The target is the sigma-24 subunit (ECF subfamily) of RNA polymerase from Ruminococcus.

Target sequence: MTDEEILALMQQNDTSALDALMERYKTLVSFIISQSVRGSADIEEAVQDTFFKVWRNRSSIDTEKRSLKGYISMVARSCAEDKRRSTARHANTDDISEKENDLGIDIDYEDEAAKKVNMRIIAETIREMPSPEREIFIERYYFRLTIRDIAEKHNIKPKKAENILSRRKKKLGKELMKKGIILS

Starting binder sequence: MSEEEILEEKLKEYFQRLQEIYESFLAESEGNIPLTKEQVEEVLDLMEEGAELWDEIDELFDQ

Backbone model:
């Protein structure tokens, strides 16, 4: 079934189109959500939210402005952000801790080319870190472990983990600035 | 295979690798074991591949 056929059926309120939409786009939506949401249950919930939001807004979808795939991708990113904030709340951490978990808070850049460059620089910078600082950084920012969990894994005090993370985050920011990327 | 079909297969493989590294890490978290060197390299490769897949998505659908 083509995107045009799916959208036409949705706009006729034919609920079979929702099943077709999910079958066609579940893999892409899961990929998008997995970039910022961890845990299969949370990902599945955000996937479901994405498809229901697309369904509820079906009459407003304008494919001359954005393809159906582009629209779904935008909705998926929004749902992933909502789920990321909700998950931080359920992990019983304060807002300050969760803001420090997200490397993206300090990089407010909308250019997709800059995002690609940032990821290469980030990966290279992390690869060059000495152990155990490299592992600690990934555990914090990729897997989003709490400082306490990280400290336990490495048999160090939580303050030491915080100091390592703060120092390495500052060094990453310097590398981004050196490459002409906006520092925040 | 069309460019869309090739991208779809890449996305499926990427998602499988992502879930495998996450599940492997969760199993080791129960044992309080730090990430291994092999897991670190897989994560870094996934970060770079994710960025490339975003570029392919943009090129295919946003021109």
């Amino acid at each position: 079934m083509t995107d045009e056929e799916i959208l036409a059926l949705m706009q006729q309120n034919d609920t079979s189109a929702l099943d077709a939409l999910m079958e066609r786009y579940k893999t892409l939506v899961s990929f998008i959500i997995s970039q910022s949401v961890r845990g299969s249950a949370d990902i599945e919930e955000a996937v479901q939210d994405t498809f229901f939001k697309v369904w509820r807004n079906r009459s407003s979808i304008d494919t001359e402005k954005r393809s159906l795939k582009g629209y779904i991708s935008m909705v998926a990113r929004s749902c992933a952000e909502d789920k990321r904030r909700s998950t931080a709340r359920h992990a019983n951490t304060d807002d300050i801790s969760e803001k420090e978990n997200d490397l993206g808070i300090d990089i407010d850049y909308e250019d997709e080319a800059a995002k690609k460059v940032n990821m290469r620089i980030i990966a290279e910078t992390i690869r060059e870190m000495p152990s155990p600082e490299r592992e600690i950084f990934i555990e914090r920012y990729y897997f989003r472990l709490t400082i306490r969990d990280i400290a336990e894994k490495h048999n160090i005090k939580p303050k030491k983990a915080e100091n390592i993370l703060s120092r390495r985050k500052k060094k990453l920011g310097k590398e981004l600035m050196k490459k002409g990327i906006i520092l925040s | 295979m069309s460019e869309e079909e090739i991208l779809e297969e890449k996305l499926k493989e990427y998602f499988q690798r992502l879930q495998e590294i996450y599940e492997s890490f969760l199993a080791e978290s129960e044992g309080n074991i730090p990430l291994t060197k092999e897991q670190v390299e897989e994560v870094l490769d996934l970060m770079e591949e994710g960025a490339e897949l975003w570029d392919e998505i943009d090129e295919l659908f946003d021109q």

Every structure and outcome here comes from computer prediction rather than laboratory measurement.

Is predicted binding to the target worse or better with E8L, A51S and D58V? The binder's Glu8 grazes target Arg24 and Thr27, its Ala51 rests on Met119, and its Asp58 lies near the like-charged Glu112.

Far worse, and the starting design remains the running best. The mutant cannot be placed reliably on the target. Serine may suit the greasy Met119 poorly, but any of the substitutions could be responsible.

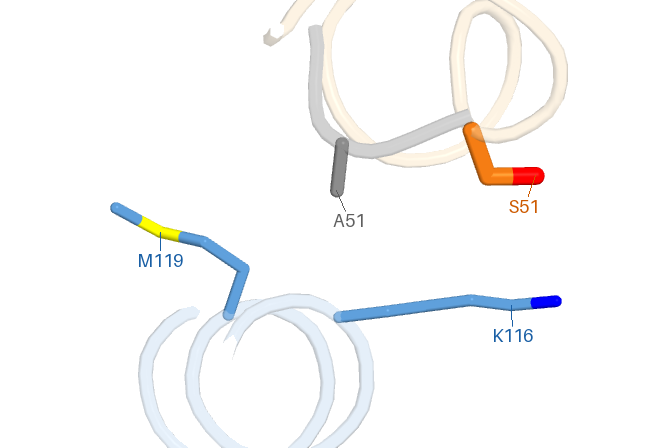
A51S overlaid on the earlier pose near target Lys116 and Met119, with the old side chain gray, the new one orange and target residues blue. Only one of the repeated predictions is pictured each time, with dashes for its possible hydrogen bonds; the text follows the consensus of the predictions, so the two can differ.

Do F15L and S29N compromise predicted recognition of the target? In the binder's first helix, Phe15 lies against target Ser30 and Ser34, and Ser29 hydrogen-bonds to Lys153.

No, predicted recognition improves, and this mutant becomes the running best. Leu15 keeps only the Ser30 contact, while Asn29 holds Lys153 through an added backbone hydrogen bond. The binder's Glu8 also settles against target Thr27, and its Glu48 no longer sits near the like-charged Glu124. Any of these shifts may contribute.

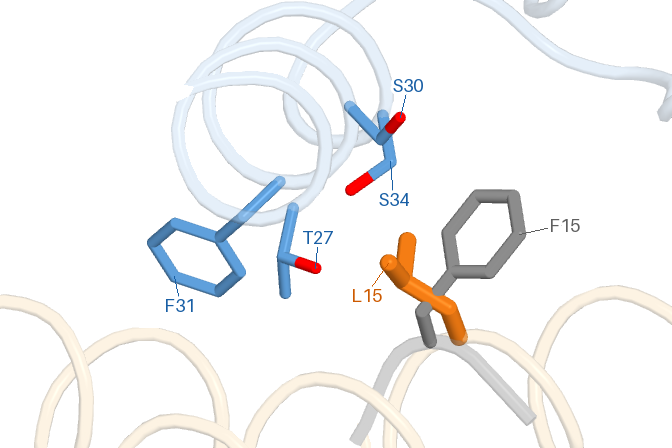
F15L beside target Thr27, Ser30, Phe31 and Ser34.

Could L15K, E23M and L35A cost the binder some of its predicted grip? Its Leu15 touches target Ser30, and its Glu23 has no steady partner. Leu35, in the binder's loop, nestles among target Glu135, Ile138, Glu139 and Phe143, with a backbone hydrogen bond to Glu139.

Yes, the predicted grip loosens greatly. The pose shifts, Lys15 hydrogen-bonds to target Ser30, and Met23 stays unengaged. Ala35 keeps only its Glu139 contacts, so lost hydrophobic packing is a plausible cause.

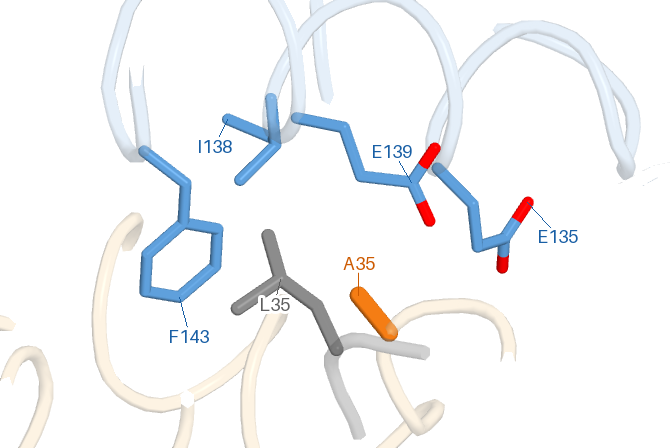
L35A among target Glu135, Ile138, Glu139 and Phe143.

Is modelled binding worse or better with E4D, Q19L and E52G? The binder's Glu4 and Gln19 only brush target Arg24 and Ser40, respectively, while its Glu52 forms a salt bridge with Arg120.

Much worse, with no dependable bound structure. Glycine cannot make the salt bridge and tends to destabilize helices, which may explain the loss.

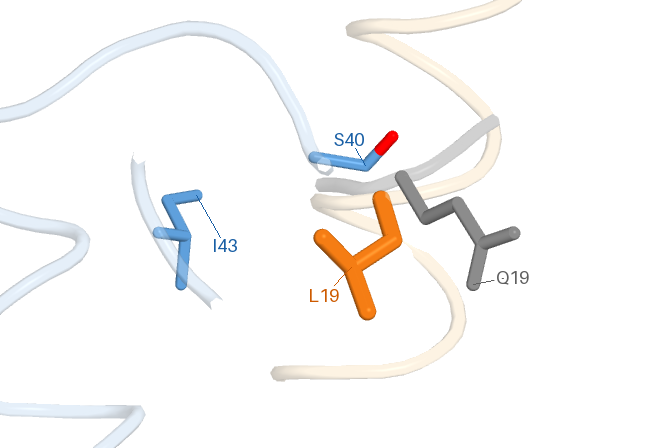
Q19L near target Ser40 and Ile43.

Do L18K, N29E and L35N compromise computed recognition? The binder's Leu18 leans on target Ser34, its Asn29 hydrogen-bonds to Lys153, and its Leu35 covers the patch around Ile138 and Phe143.

Yes, computed recognition is severely compromised. Lys18 hydrogen-bonds to the backbone of target Ser34, but Glu29 finds no steady partner and Asn35 makes only glancing contacts. The binder's Pro34 also leaves target Lys153 and His154, suggesting that the loop loses its seat.

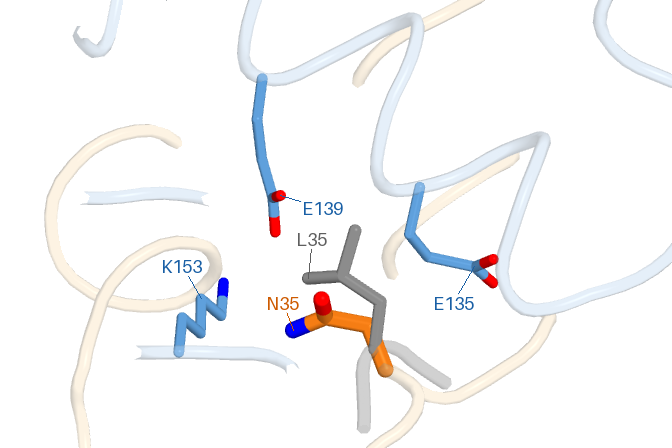
L35N near target Glu135, Glu139 and Lys153, with the old binder overlaid on the new pose.

Could Y14I and L18I weaken the predicted grip? The binder's Tyr14 lies against target Phe31 and hydrogen-bonds to Gln35, while its Leu18 meets Ser34.

Yes, the predicted grip loosens sharply, and the mutant's placement is uncertain. Isoleucine offers neither tyrosine's ring nor its hydroxyl, so losing both interactions may matter, though position 18 changes too.

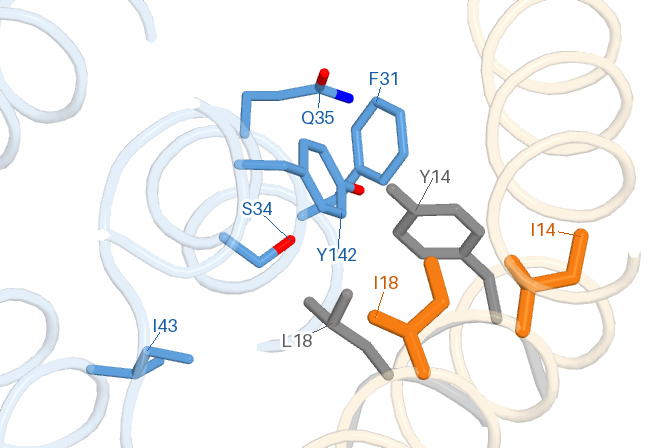
Y14I and L18I near target Phe31, Ser34, Gln35, Ile43 and Tyr142.

Is predicted binding worse or better with E8A, V40Y and D62V? The binder's Glu8 rests on target Thr27 and its Asp62 skims Lys69. Val40, in its second helix, fits against target Arg134, Glu135 and Ile138.

Far worse, and no trustworthy complex emerges. Tyrosine may be too bulky for valine's place, although its effect is not isolated.

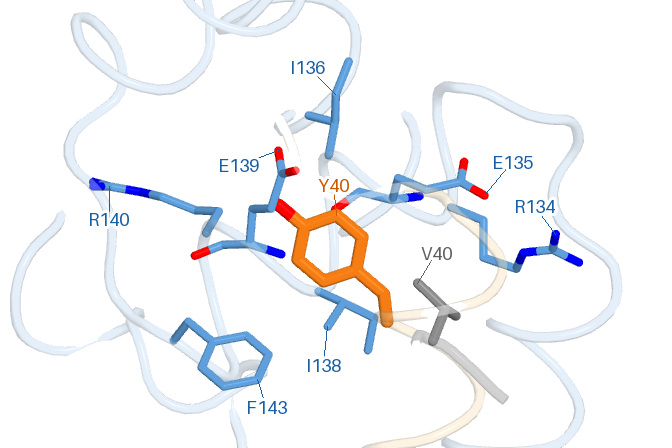
V40Y overlaid on the earlier pose near target Arg134, Glu135 and Ile138.

Do L18F, L44Q and E48A compromise predicted recognition? The binder's Leu18 touches target Ser34, and its Leu44 lies across Ala123, Ile126 and Arg127. Its Glu48 meets Ala123 and forms a salt bridge with Arg127.

No, predicted recognition is essentially unaffected, and the running best stands. Phe18 extends to target Arg38 and Ile43, while Gln44 hydrogen-bonds to Arg134 and the Ile126 backbone. Ala48 gives up its salt bridge, and the binder's Glu41 switches from Arg127 to Arg134. Gains and losses may roughly cancel.

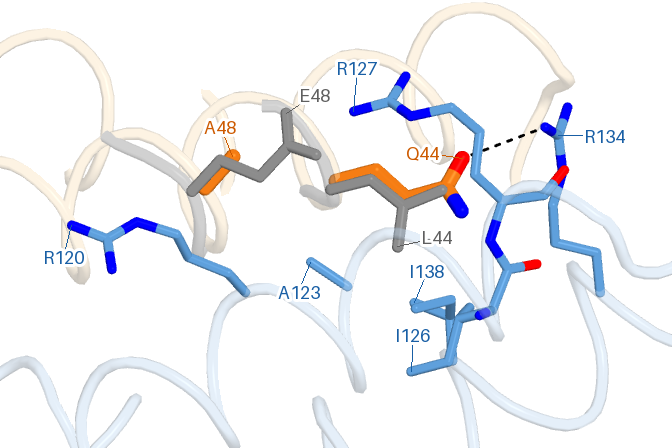
L44Q and E48A near target Ala123, Ile126, Arg127 and Arg134.

Could E8F, L35M and L44F cost the binder some modelled grip? Its Glu8 contacts target Thr27, its Leu35 sits against Ile138 and Phe143, and its Leu44 spans Ala123, Ile126 and Arg127.

Yes, the modelled grip loosens greatly, leaving no reliable pose. Both leucine replacements are hydrophobic, so shape may matter as well as greasiness, but the cause is unresolved.

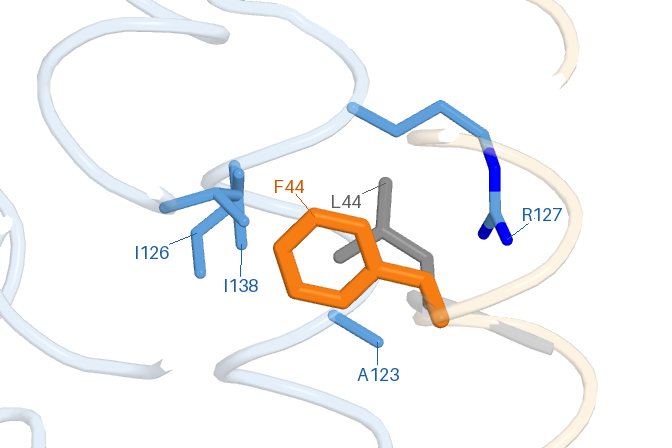
L44F overlaid on the earlier pose near target Ala123, Ile126, Arg127 and Ile138.

Is computed binding worse or better with E41A and Q63K? The binder's Glu41 forms a salt bridge with target Arg127, while its terminal Gln63 has no lasting contact.

Neither; computed binding is about the same, and the running best is kept. Ala41 hardly reaches target Arg127, Lys63 stays free, and the binder's Glu4 gains a salt bridge with target Lys69. The lost bridge may be dispensable because the binder's Asp45 and Glu48 also pair with Arg127.

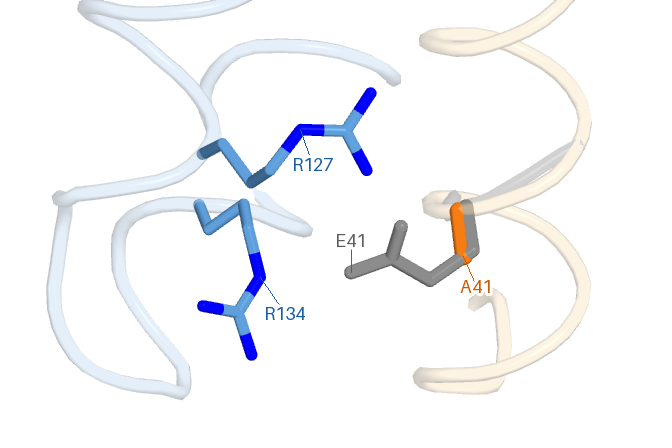
E41A near target Arg127 and Arg134.

Do Q19F, E28K and L53I compromise modelled recognition? The binder's Gln19 and Glu28 lightly touch target Ser40 and Lys153, respectively, and its Leu53 presses on Phe31.

Yes, modelled recognition suffers heavily. Phe19 gains target Ile43, Ile53 still meets Phe31, and Lys28 has no steady partner. These contacts do not explain so large a drop.

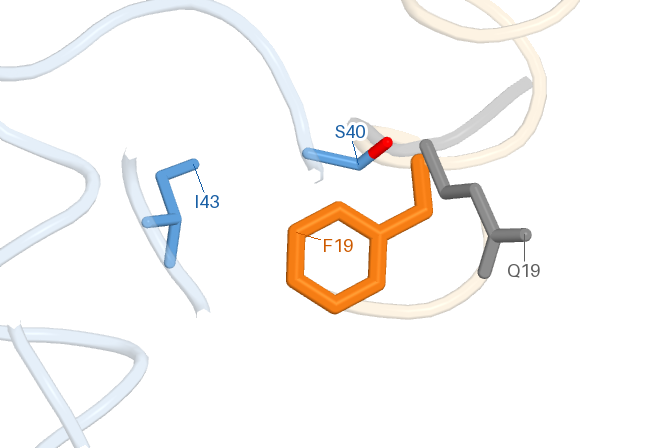
Q19F near target Ser40 and Ile43.

Could Y14W, V40N and E52N weaken the predicted grip? The binder's Tyr14 engages target Phe31 and Gln35, its Val40 abuts Arg134, Glu135 and Ile138, and its Glu52 pairs with Arg120.

Yes, the predicted grip loosens drastically, and the bound arrangement is uncertain. Losing the tyrosine hydroxyl, a nonpolar contact or the salt bridge could each contribute.

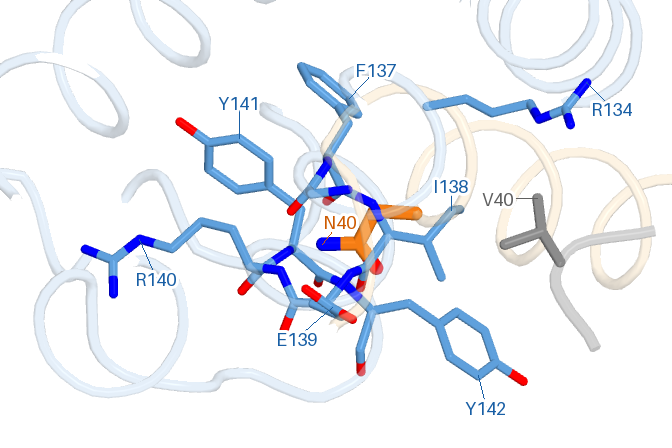
V40N overlaid on the earlier pose near target Arg134, Ile138 and Glu139.

Is predicted binding worse or better with L11E, L18M and D62E? The binder's Leu11 lies on target Thr27 and Phe31, its Leu18 meets Ser34, and its Asp62 grazes Lys69.

Much worse, with no convincing placement. The likeliest suspect is Glu11, which would put a charge against the nonpolar ring of target Phe31, while the other substitutions are conservative.

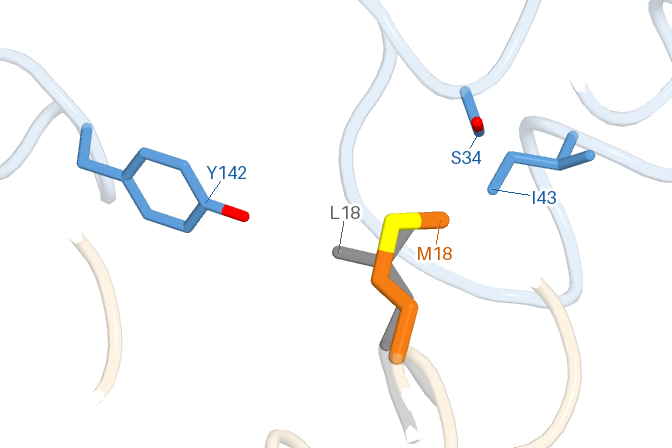
L18M overlaid on the earlier pose near target Ser34, Ile43 and Tyr142.

Do M47Q and A51S compromise computed recognition? The binder's Met47 nestles against target Met119, Ile122 and Tyr142, and its Ala51 against Lys116 and Met119.

Yes, computed recognition is badly compromised, and the mutant cannot be positioned with confidence. Both substitutions bring polar groups to a largely hydrophobic patch, where burying them is probably costly.

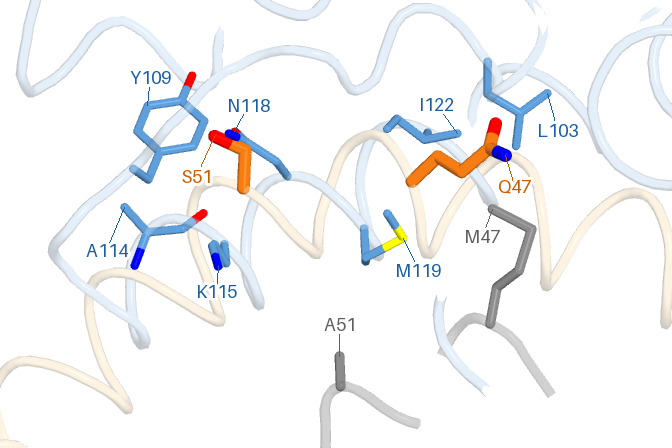
M47Q and A51S overlaid on the earlier pose near target Lys115, Met119 and Ile122.

Could L53M and D58R cost the binder some predicted grip? Its Leu53 rests on target Phe31, and its Asp58 sits near the like-charged Glu112.

Yes, the predicted grip loosens greatly, and no dependable pose remains. Arginine might seem a natural partner for target Glu112, and the known contacts do not explain the result.

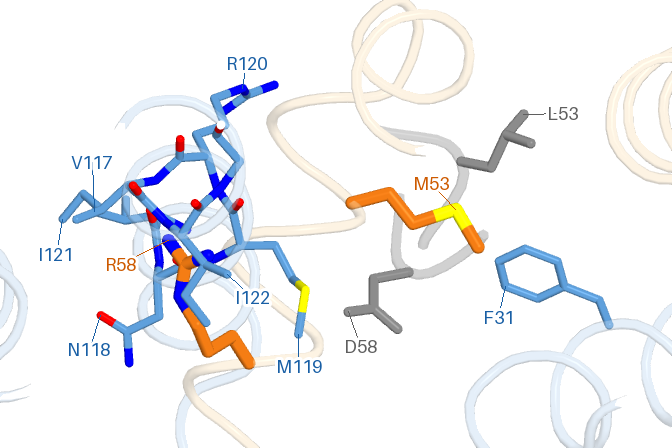
L53M and D58R overlaid on the earlier pose, with target Phe31, Met119 and Arg120.

Is modelled binding worse or better with L11M, W54N and D55Q? The binder's Leu11 touches target Thr27 and Phe31, and its Trp54 spreads over Phe31, Ile32, Gln35, Arg77 and Glu112. Its Asp55 forms a salt bridge with target Lys116.

Better, and this mutant becomes the running best. Met11 also reaches target Leu28, and Asn54 keeps Phe31 while hydrogen-bonding to Gln35. Gln55 lies along target Glu112, Ala113 and Lys116, hydrogen-bonding to the lysine, which now pairs with the binder's Glu52. Well-placed polar bonds may outweigh tryptophan's broad coverage, though no substitution can be credited alone.

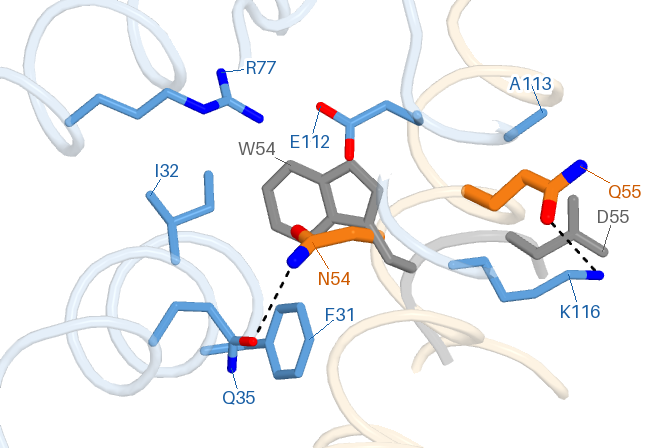
W54N and D55Q near target Phe31, Gln35, Glu112, Ala113 and Lys116.

Do L35G and L44M compromise predicted recognition? The binder's Leu35 contacts target Glu135, Ile138, Glu139 and Phe143, and its Leu44 contacts Ala123, Ile126 and Arg127.

Yes, predicted recognition falls steeply. Met44 keeps leucine's partners and adds target Ile138, but Gly35 loses both its packing and the backbone hydrogen bond to Glu139. An unanchored, more flexible loop is the likelier cause.

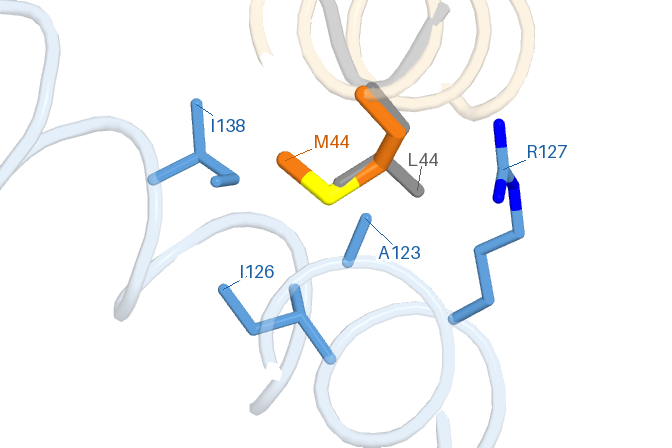
L44M beside target Ala123, Ile126, Arg127 and Ile138.

Could I21L, L35V and G50A weaken the computed grip? The binder's Ile21 brushes target Phe143, its Gly50 skirts Phe31 and Gln35, and its Leu35 fills the space by Ile138 and Phe143.

Yes, the computed grip loosens sharply, with no reliable complex. Valine may lack leucine's reach, or the added methyl at position 50 may crowd the interface.

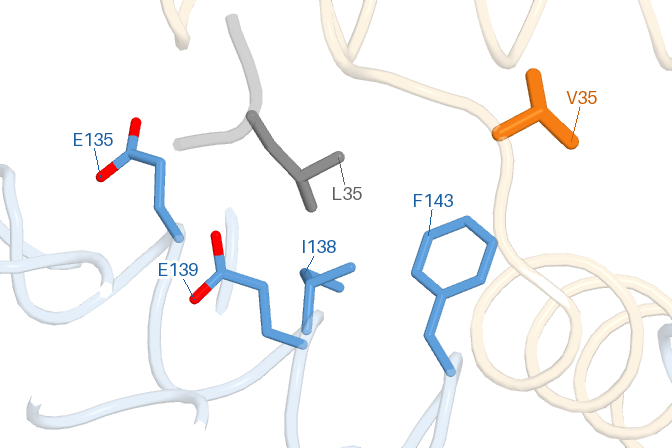
L35V overlaid on the earlier pose among target Glu135, Ile138, Glu139 and Phe143.

The best design overall carries F15L and S29N together with L11M, W54N and D55Q. It has a confidently modelled interface and is predicted to bind far better than the start.

Final binder sequence: MSEEEILEEKMKEYLQRLQEIYESFLAENEGNIPLTKEQVEEVLDLMEEGAELNQEIDELFDQ

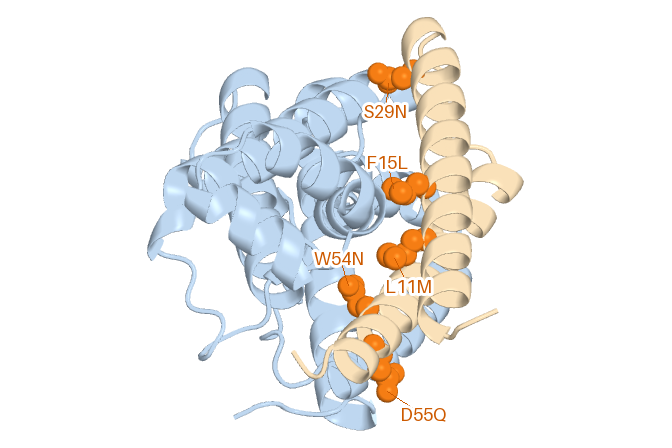
The final complex, with the target pale blue, the binder pale orange and side chains that differ from the start as orange spheres.

The predictions favor a binder that covers the target's hydrophobic patches and hydrogen-bonds along their edges. Target Phe31 is surrounded by the binder's Met11, Tyr14, Leu15, Leu53 and Ile57, with Tyr14 and Asn54 bonding to neighboring Gln35. Target Met119 takes the nonpolar Met47 and Ala51, while the surface around Ile138 and Phe143 takes Tyr22, Phe25, Leu35, Val40 and Val43. Leucine looks especially valuable at binder position 35, since every mutant replacing it fares far worse, though always alongside other substitutions.

At the edges, the predictions favor neutral amides at binder positions 29 and 55 for target Lys153 and Lys116, and acidic residues near target Arg127, although individual salt bridges there appear expendable. Binder positions 18 and 44 show some latitude, accepting phenylalanine and glutamine in the same mutant. The changes to avoid appear to be reshaping Leu35 or Val40, replacing Tyr14, putting charge at position 11 and making positions 47 and 51 polar.